The target is an anti-sigma factor antagonist from a Poribacteria bacterium.

Target sequence: MAVNVRHRDNVVILELNGKIFGPAALEFKRAFEEQIASCAGTPKFLVDFADVTIMGSSGLGALTGAYVSVEQKGGLVAIINVGPNIQNLMIRSKLVEQFEPFDSEEEAIDALNAE

Starting design, a 74-residue minibinder: MTPRELVDELKRKAEVMKKTKGKKREFNKAYSSALKFLDEHEDEFEAILEADDADSKELKKIMDDIDSAYKSQN

Backbone model:
Amino acid sequence: MAVNVRHRDNVVILELNGKIFGPAALEFKRAFEEQIASCAGTPKFLVDFADVTIMGSSGLGALTGAYVSVEQKGGLVAIINVGPNIQNLMIRSKLVEQFEPFDSEEEAIDALNAE
Amino acid sequence: MTPRELVDELKRKAEVMKKTKGKKREFNKAYSSALKFLDEHEDEFEAILEADDADSKELKKIMDDIDSAYKSQN
């Protein structure tokens, strides 16, 4: 599976795994959409890039689309564990300003739950 | 670039990653180069994967090698 889903402190955590490229990018998109649709309250999401080894523009497109959908519901999306090479992809795709990266899951969850 | 040329170039970039294991700065440069090449030709590489032929099988192997090299470095 390209994504593992877990929950902590009212935050849905999407742990991305391996090569988010081709069919796996679509799997990521679908999984995120399903989680957004399942939220009863204000959606709060954390996307964890720690185990991502390959990602292309399709994977970032899925992230961007999910960000818009979550924002339209009054929610928030944060990211963690973005390595330099994924950062470079985000810069080339002009997405770096939309996502504030955090250094840890705890920092990200605190920010997502800040008043 | 033809499917074969794309696969061969990505293989060359993956070999640089393998040769630079243990040299973090050089390894990260090689990894960045491979990812940039994949992104720059994303539609073409996706078409290769969909063809499910010899080039597709070799591409899958190279992508697995990149994944394994990254994981073993860290």

The site combines loops with parts of nearby helices. Target Phe21 and Ile54 offer a hydrophobic surface, Ser57 and Ser58 present hydrogen-bonding groups at the start of a helix, and Lys19, Thr53, Asn85 and Arg92 add polar and positively charged side chains. The binder meets them with its second and third helices, and every edit is made on the binder. All structures and binding effects here are predictions, with nothing measured.

## Round 1: Met63

Glutamate in place of Met63, on the third helix, sends computed binding sharply down. Methionine lies against target Lys19, Phe21 and Ile54, while the variant has no reliable bound position. The likely cost is putting a charge on a largely hydrophobic surface, even with a lysine nearby. The starting design stays.

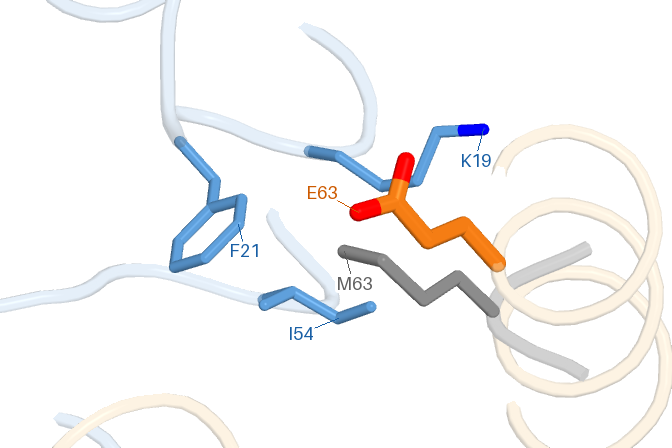
Glutamate (orange) in place of binder Met63 (gray), with target Lys19, Phe21 and Ile54 (blue). Only one of the repeated predictions is pictured each time, with dashes for its possible hydrogen bonds; the text counts only contacts that most of the models share.

## Round 2: Ser32

Valine in place of Ser32, on the second helix, is expected to hurt. Serine only grazes target Asn85 and Asn88, yet the valine variant cannot be placed with confidence. Such light contacts do not explain the loss. Serine stays.

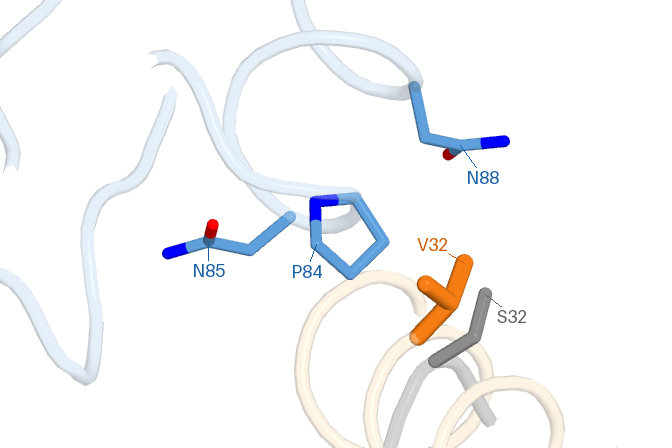
Valine in place of binder Ser32, with target Pro84, Asn85 and Asn88.

## Round 3: Lys36

With phenylalanine in place of Lys36, on the second helix, computed binding goes up. Lysine hardly reaches target Arg92, whereas the ring rests against Asn88, Leu89 and Arg92. It probably helps by covering the leucine and removing a positive charge beside the arginine. Binder Asp39 and Glu42 also gain packing against target Gly56 and Ser58, respectively, while binder Lys71 leaves target Thr53. This becomes the best design so far.

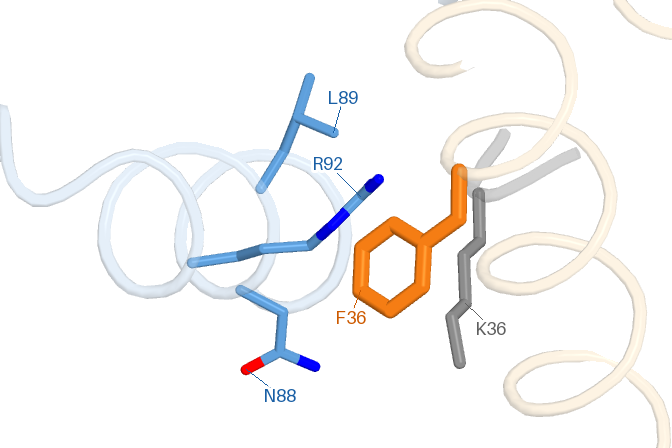
Phenylalanine in place of binder Lys36, with target Asn88, Leu89 and Arg92.

## Round 4: Ser32

Valine in place of Ser32, now alongside Phe36, is expected to hurt badly. In this background serine hydrogen-bonds to target Asn85. Valine has no hydroxyl for that bond, which may contribute to the drop, and the variant finds no dependable fit.

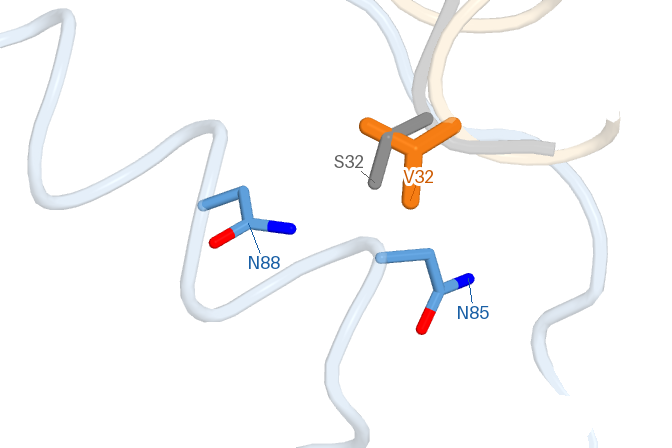
Valine in place of binder Ser32, with target Asn85 and Asn88.

## Round 5: Asp64

Glutamate in place of Asp64, on the third helix, lowers computed binding. Both acids form a salt bridge with target Lys19, so the contacts leave the difference unexplained. The longer side chain may give up more freedom to make the same pairing. Aspartate is kept.

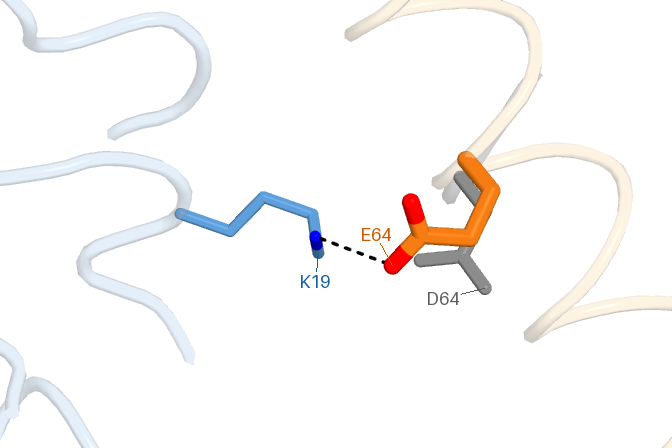
Glutamate in place of binder Asp64, with target Lys19.

## Round 6: Asp39

With threonine in place of Asp39, on the second helix, computed binding falls steeply. Aspartate hydrogen-bonds to both backbone and side chain of target Ser57 and touches Gly56 and Leu89. A carboxylate suits the start of a helix, where backbone NH groups are exposed, and neutral, branched threonine probably cannot stand in. The variant's placement is uncertain, and it is dropped.

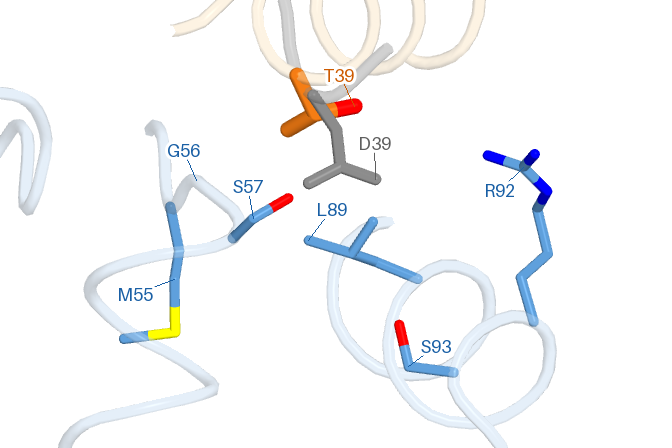
Threonine in place of binder Asp39, with target Gly56, Ser57, Leu89 and Arg92.

## Round 7: Leu38 and Phe45

Glutamine in place of Leu38 and valine in place of Phe45, both on the second helix, are together expected to hurt greatly. Both original residues lean on target Phe21, and leucine also meets Ile54. No convincing complex emerges for the variant. Added polarity and lost bulk plausibly leave this patch poorly covered, though their shares cannot be separated. Neither edit is kept.

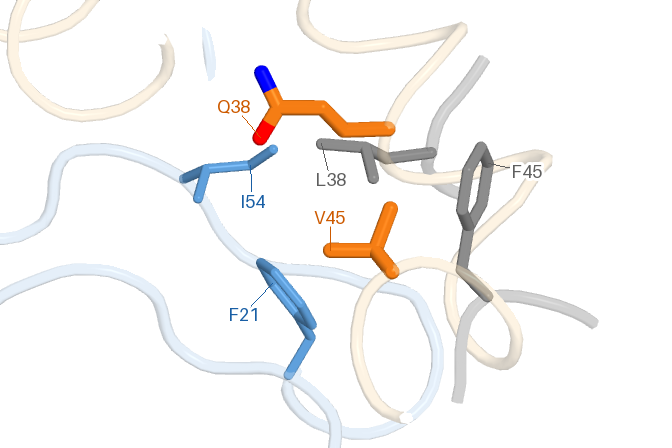
Glutamine and valine in place of binder Leu38 and Phe45, with target Phe21 and Ile54.

## Round 8: Phe36 and Met63

Leucine in place of Phe36, with valine in place of Met63, takes computed binding far down. The ring covers target Asn88, Leu89 and Arg92, and methionine reaches Lys19, Phe21 and Ile54. Both replacements are hydrophobic, yet the binding mode becomes uncertain, suggesting that size or shape matters at one or both positions. The pair is discarded.

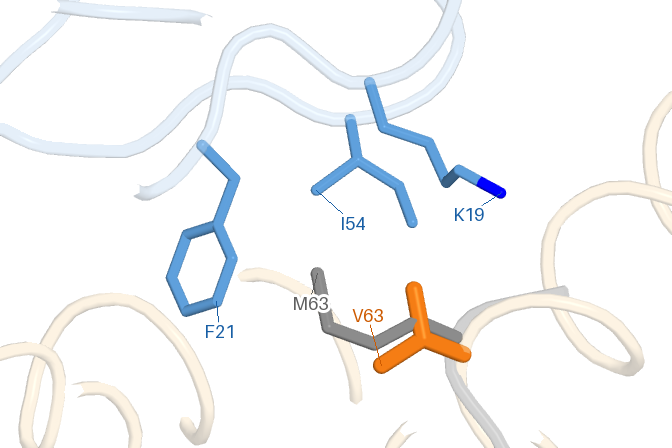
Valine in place of binder Met63, with target Lys19, Phe21 and Ile54.

## Round 9: Glu42

Alanine in place of Glu42, on the second helix, is expected to hurt severely. Glutamate hydrogen-bonds to the backbone of target Ser57 and Ser58 and to the Ser58 hydroxyl, while lying against Phe21 and Gly56. A methyl group can make none of those bonds, a likely reason the variant lacks a trustworthy placement. Glutamate stays.

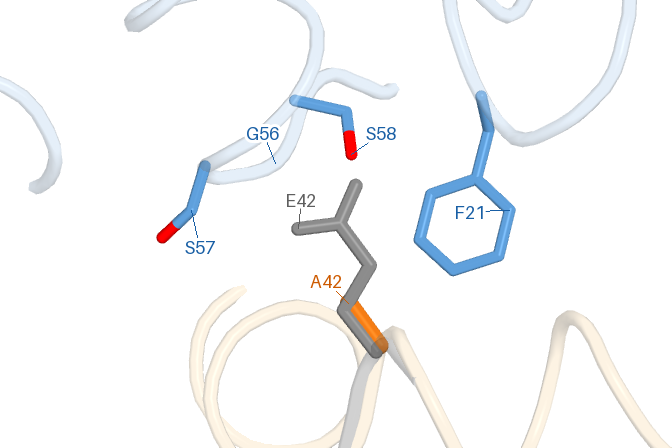
Alanine in place of binder Glu42, overlaid on the earlier design's pose, with target Phe21, Gly56, Ser57 and Ser58.

## Round 10: Glu42 and Phe45

With glutamine in place of Glu42 and serine in place of Phe45, computed binding goes down. Glutamine still hydrogen-bonds to target Ser57 and Ser58, and the new serine still touches Phe21. However, binder Asp39 loses its contact with target Gly56 and its bond to the Ser57 side chain. The missing charge, the missing ring or both could be responsible, and neither edit carries forward.

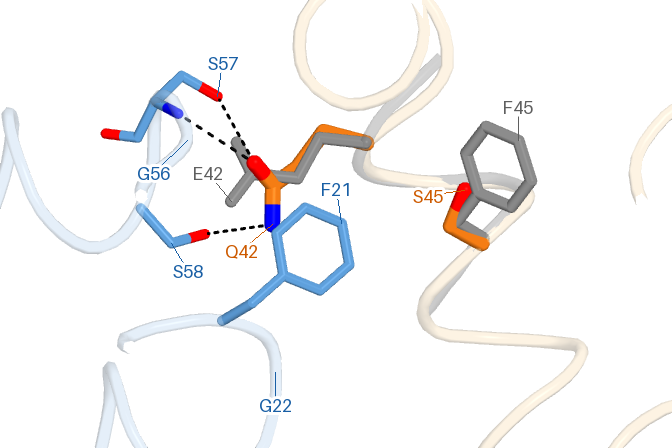
Glutamine and serine in place of binder Glu42 and Phe45, with target Phe21, Gly56, Ser57 and Ser58.

## Round 11: Ser32

Arginine in place of Ser32 brings a large drop in computed binding. Arginine keeps a hydrogen bond to target Asn85, but the backbone of binder Asn28 loses its own bond to that residue. Taken with the valine results, this suggests that the position suits a small, unbranched polar side chain. Serine remains.

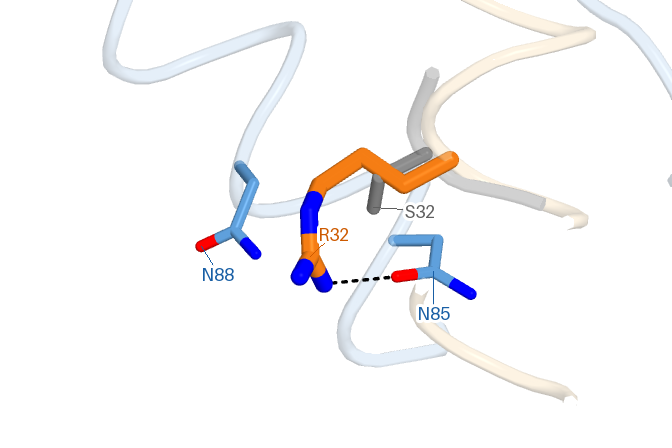
Arginine in place of binder Ser32, with target Asn85 and Asn88.

## Round 12: Phe36 and Glu40

Valine in place of Phe36 and leucine in place of Glu40, a turn apart on the second helix, are expected to hurt. Valine still touches target Arg92 but gives up the ring's contacts with Asn88 and Leu89. Glutamate lies against Arg92 and forms a salt bridge with it, whereas leucine makes no lasting contact. Either loss could matter, and both edits are set aside.

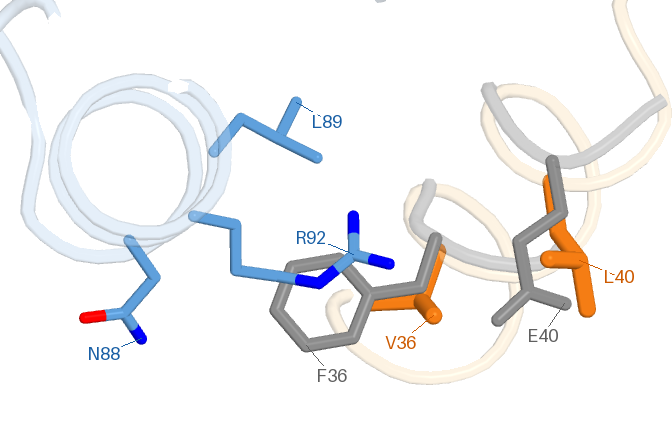
Valine and leucine in place of binder Phe36 and Glu40, with target Asn88, Leu89 and Arg92.

## Round 13: Asn28

Leucine in place of Asn28, on the second helix, drives computed binding far down. Asparagine bonds to target Asn85 through its backbone, which leucine also has, so that contact does not directly explain why the variant has no well-defined bound position. The polar surroundings may simply favor an amide. Asparagine is retained.

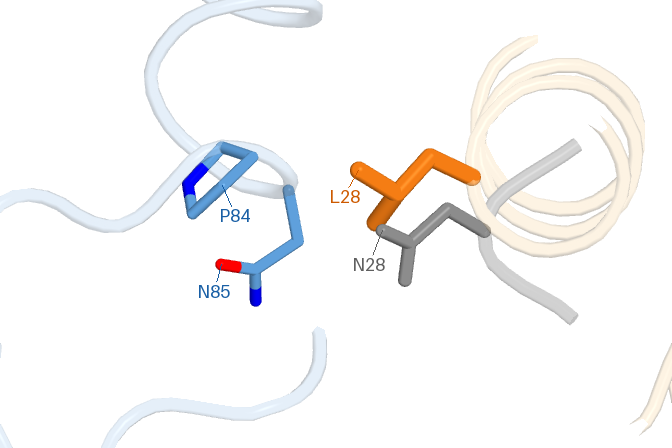
Leucine in place of binder Asn28, with target Pro84 and Asn85.

## Round 14: Asp67

Leucine in place of Asp67, on the third helix, is expected to hurt a great deal. Aspartate sits against target Thr53 and hydrogen-bonds to it. Leucine would presumably leave that hydroxyl without a partner, although the variant's complex is too uncertain to show this. The edit is dropped.

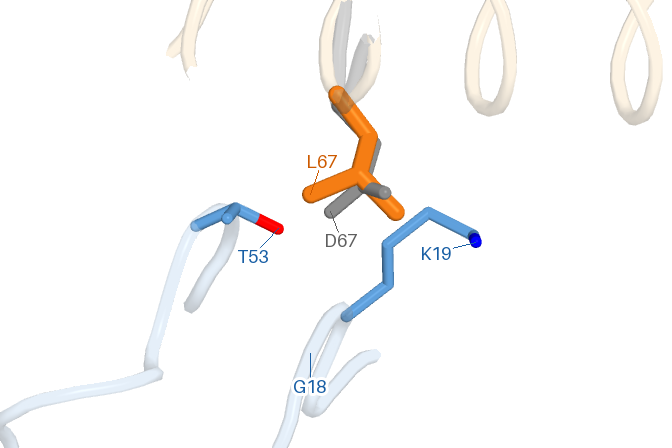
Leucine in place of binder Asp67, overlaid on the earlier design's pose, with target Gly18, Lys19 and Thr53.

## Round 15: Asp64

With proline in place of Asp64, computed binding goes down sharply. Proline cannot make aspartate's salt bridge to target Lys19, and because it lacks a backbone NH it may also distort the third helix. No reliable complex is predicted, and aspartate stays.

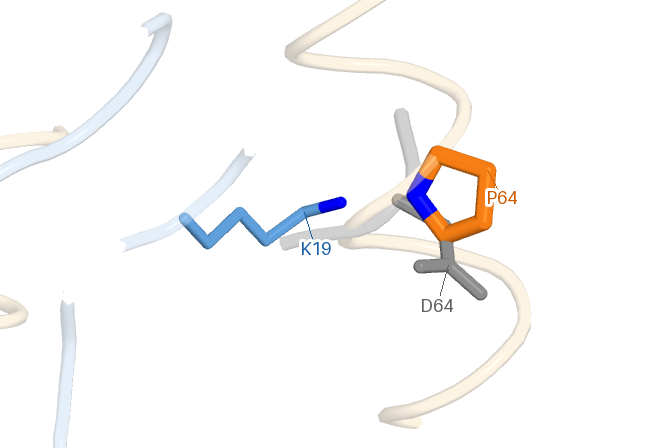
Proline in place of binder Asp64, with target Lys19.

## Round 16: Glu46 and Tyr70

Valine in place of Glu46, on the second helix, and phenylalanine in place of Tyr70, on the third, are together expected to help. Like their predecessors, valine touches target Gly22 and phenylalanine touches Thr53, while binder Asp39 loses contact with target Gly56. These contacts do not account for the gain. Shedding polar groups where only packing occurs may help, but neither edit can be credited alone. Both enter the best design so far.

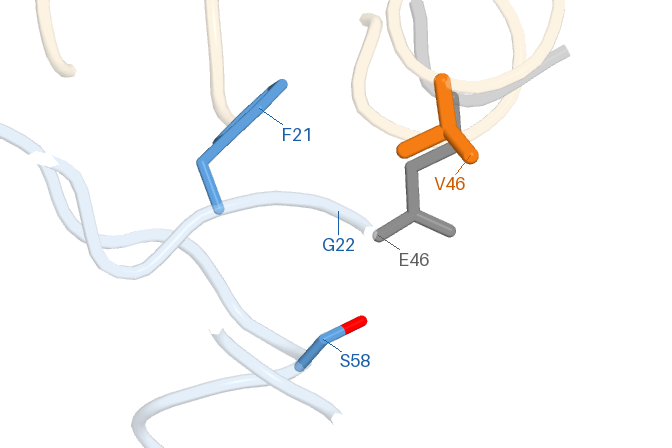
Valine in place of binder Glu46, with target Phe21, Gly22 and Ser58.

## Round 17: Glu40

Aspartate in place of Glu40 raises computed binding. The shorter acid keeps the salt bridge with target Arg92 without lying against it, and binder Asp39 regains contact with target Gly56. A more compact side chain may hold the charge pair while letting its neighbor settle. The edit joins the best design so far.

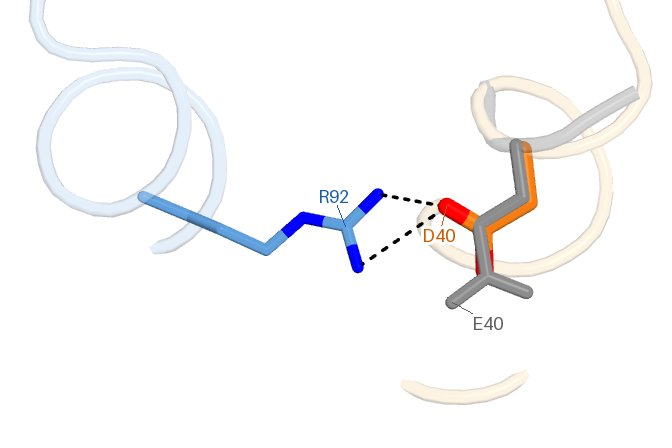
Aspartate in place of binder Glu40, with target Arg92.

## Round 18: Leu35

Glutamine in place of Leu35, on the second helix, is expected to hurt heavily. Glutamine keeps leucine's contacts with target Ile54 and Asn85, adds Met55 and Leu89, and hydrogen-bonds to Asn85 and the Met55 backbone. Binder Asn28, Ser32 and Glu42 gain contacts with target Pro84, Asn88 and Gly22, respectively, but the first two lose their bonds to target Asn85. The additions apparently cannot repay that disruption and the cost of burying an amide. Leucine stays.

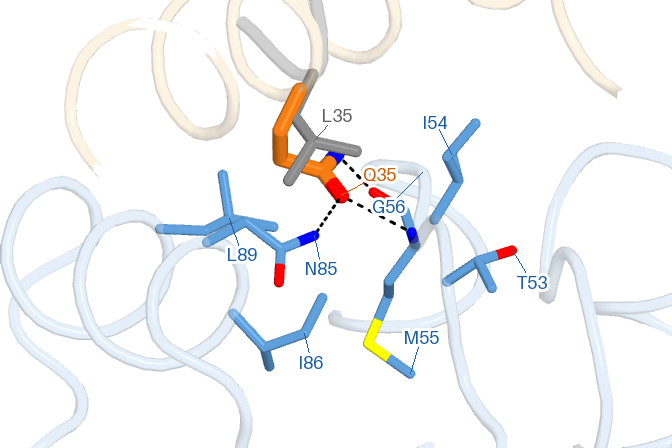
Glutamine in place of binder Leu35, with target Ile54, Met55, Asn85 and Leu89.

## Round 19: Ser32 and Met63

With valine in place of Ser32 and leucine in place of Met63, computed binding drops a long way. Serine hydrogen-bonds to target Asn85 and Asn88, while valine merely brushes Asn88. Leucine retains methionine's contact with target Lys19 but misses Phe21 and Ile54. The binder shifts, its Asn28 leaving target Asn85 and its Val46 leaving target Gly22. Valine alone was unfavorable earlier, so leucine's share is unknown. Neither is kept.

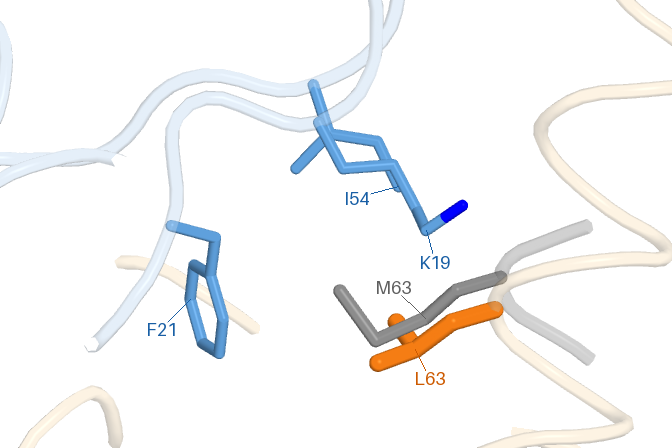
Leucine in place of binder Met63, with target Lys19, Phe21 and Ile54.

## The resulting design

The best design overall comes from round 17. It carries Phe36, Asp40, Val46 and Phe70, has a confidently predicted interface, and far exceeds the start in computed binding.

Final sequence: MTPRELVDELKRKAEVMKKTKGKKREFNKAYSSALFFLDDHEDEFVAILEADDADSKELKKIMDDIDSAFKSQN

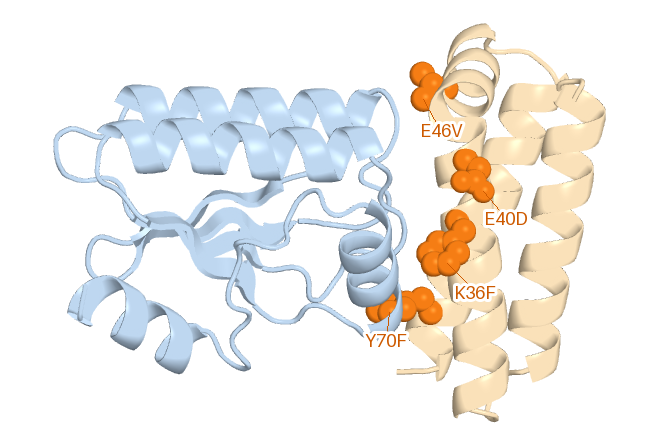
The whole final complex, with the target pale blue, the binder pale orange and side chains that differ from the start as orange spheres.

## What this target wants

The predictions favor hydrophobic cover over target Phe21 and Ile54, supplied by binder Leu35, Leu38, Phe45 and Met63, along with the untested Leu49 and Ile66. They also favor an aromatic ring at binder position 36, against target Asn88, Leu89 and Arg92. Binder Val46 and Phe70 are supported only as a pair.

The favored polar contacts depend on both charge and reach. Binder Asp39 and Glu42 offer carboxylates to the helix start at target Ser57 and Ser58. Short acids suit binder positions 40, 64 and 67, facing target Arg92, Lys19 and Thr53, respectively. Near target Asn85, the predictions prefer binder Asn28 and a small serine at 32, while binder Tyr31, never varied, bonds to the backbone of target Thr53.

The predictions argue against polar or charged groups on the hydrophobic patch, nonpolar replacements for the hydrogen-bonding residues, extra bulk at binder position 32 and proline in the third helix. Even a side chain that adds contacts can lower computed binding when its neighbors lose theirs.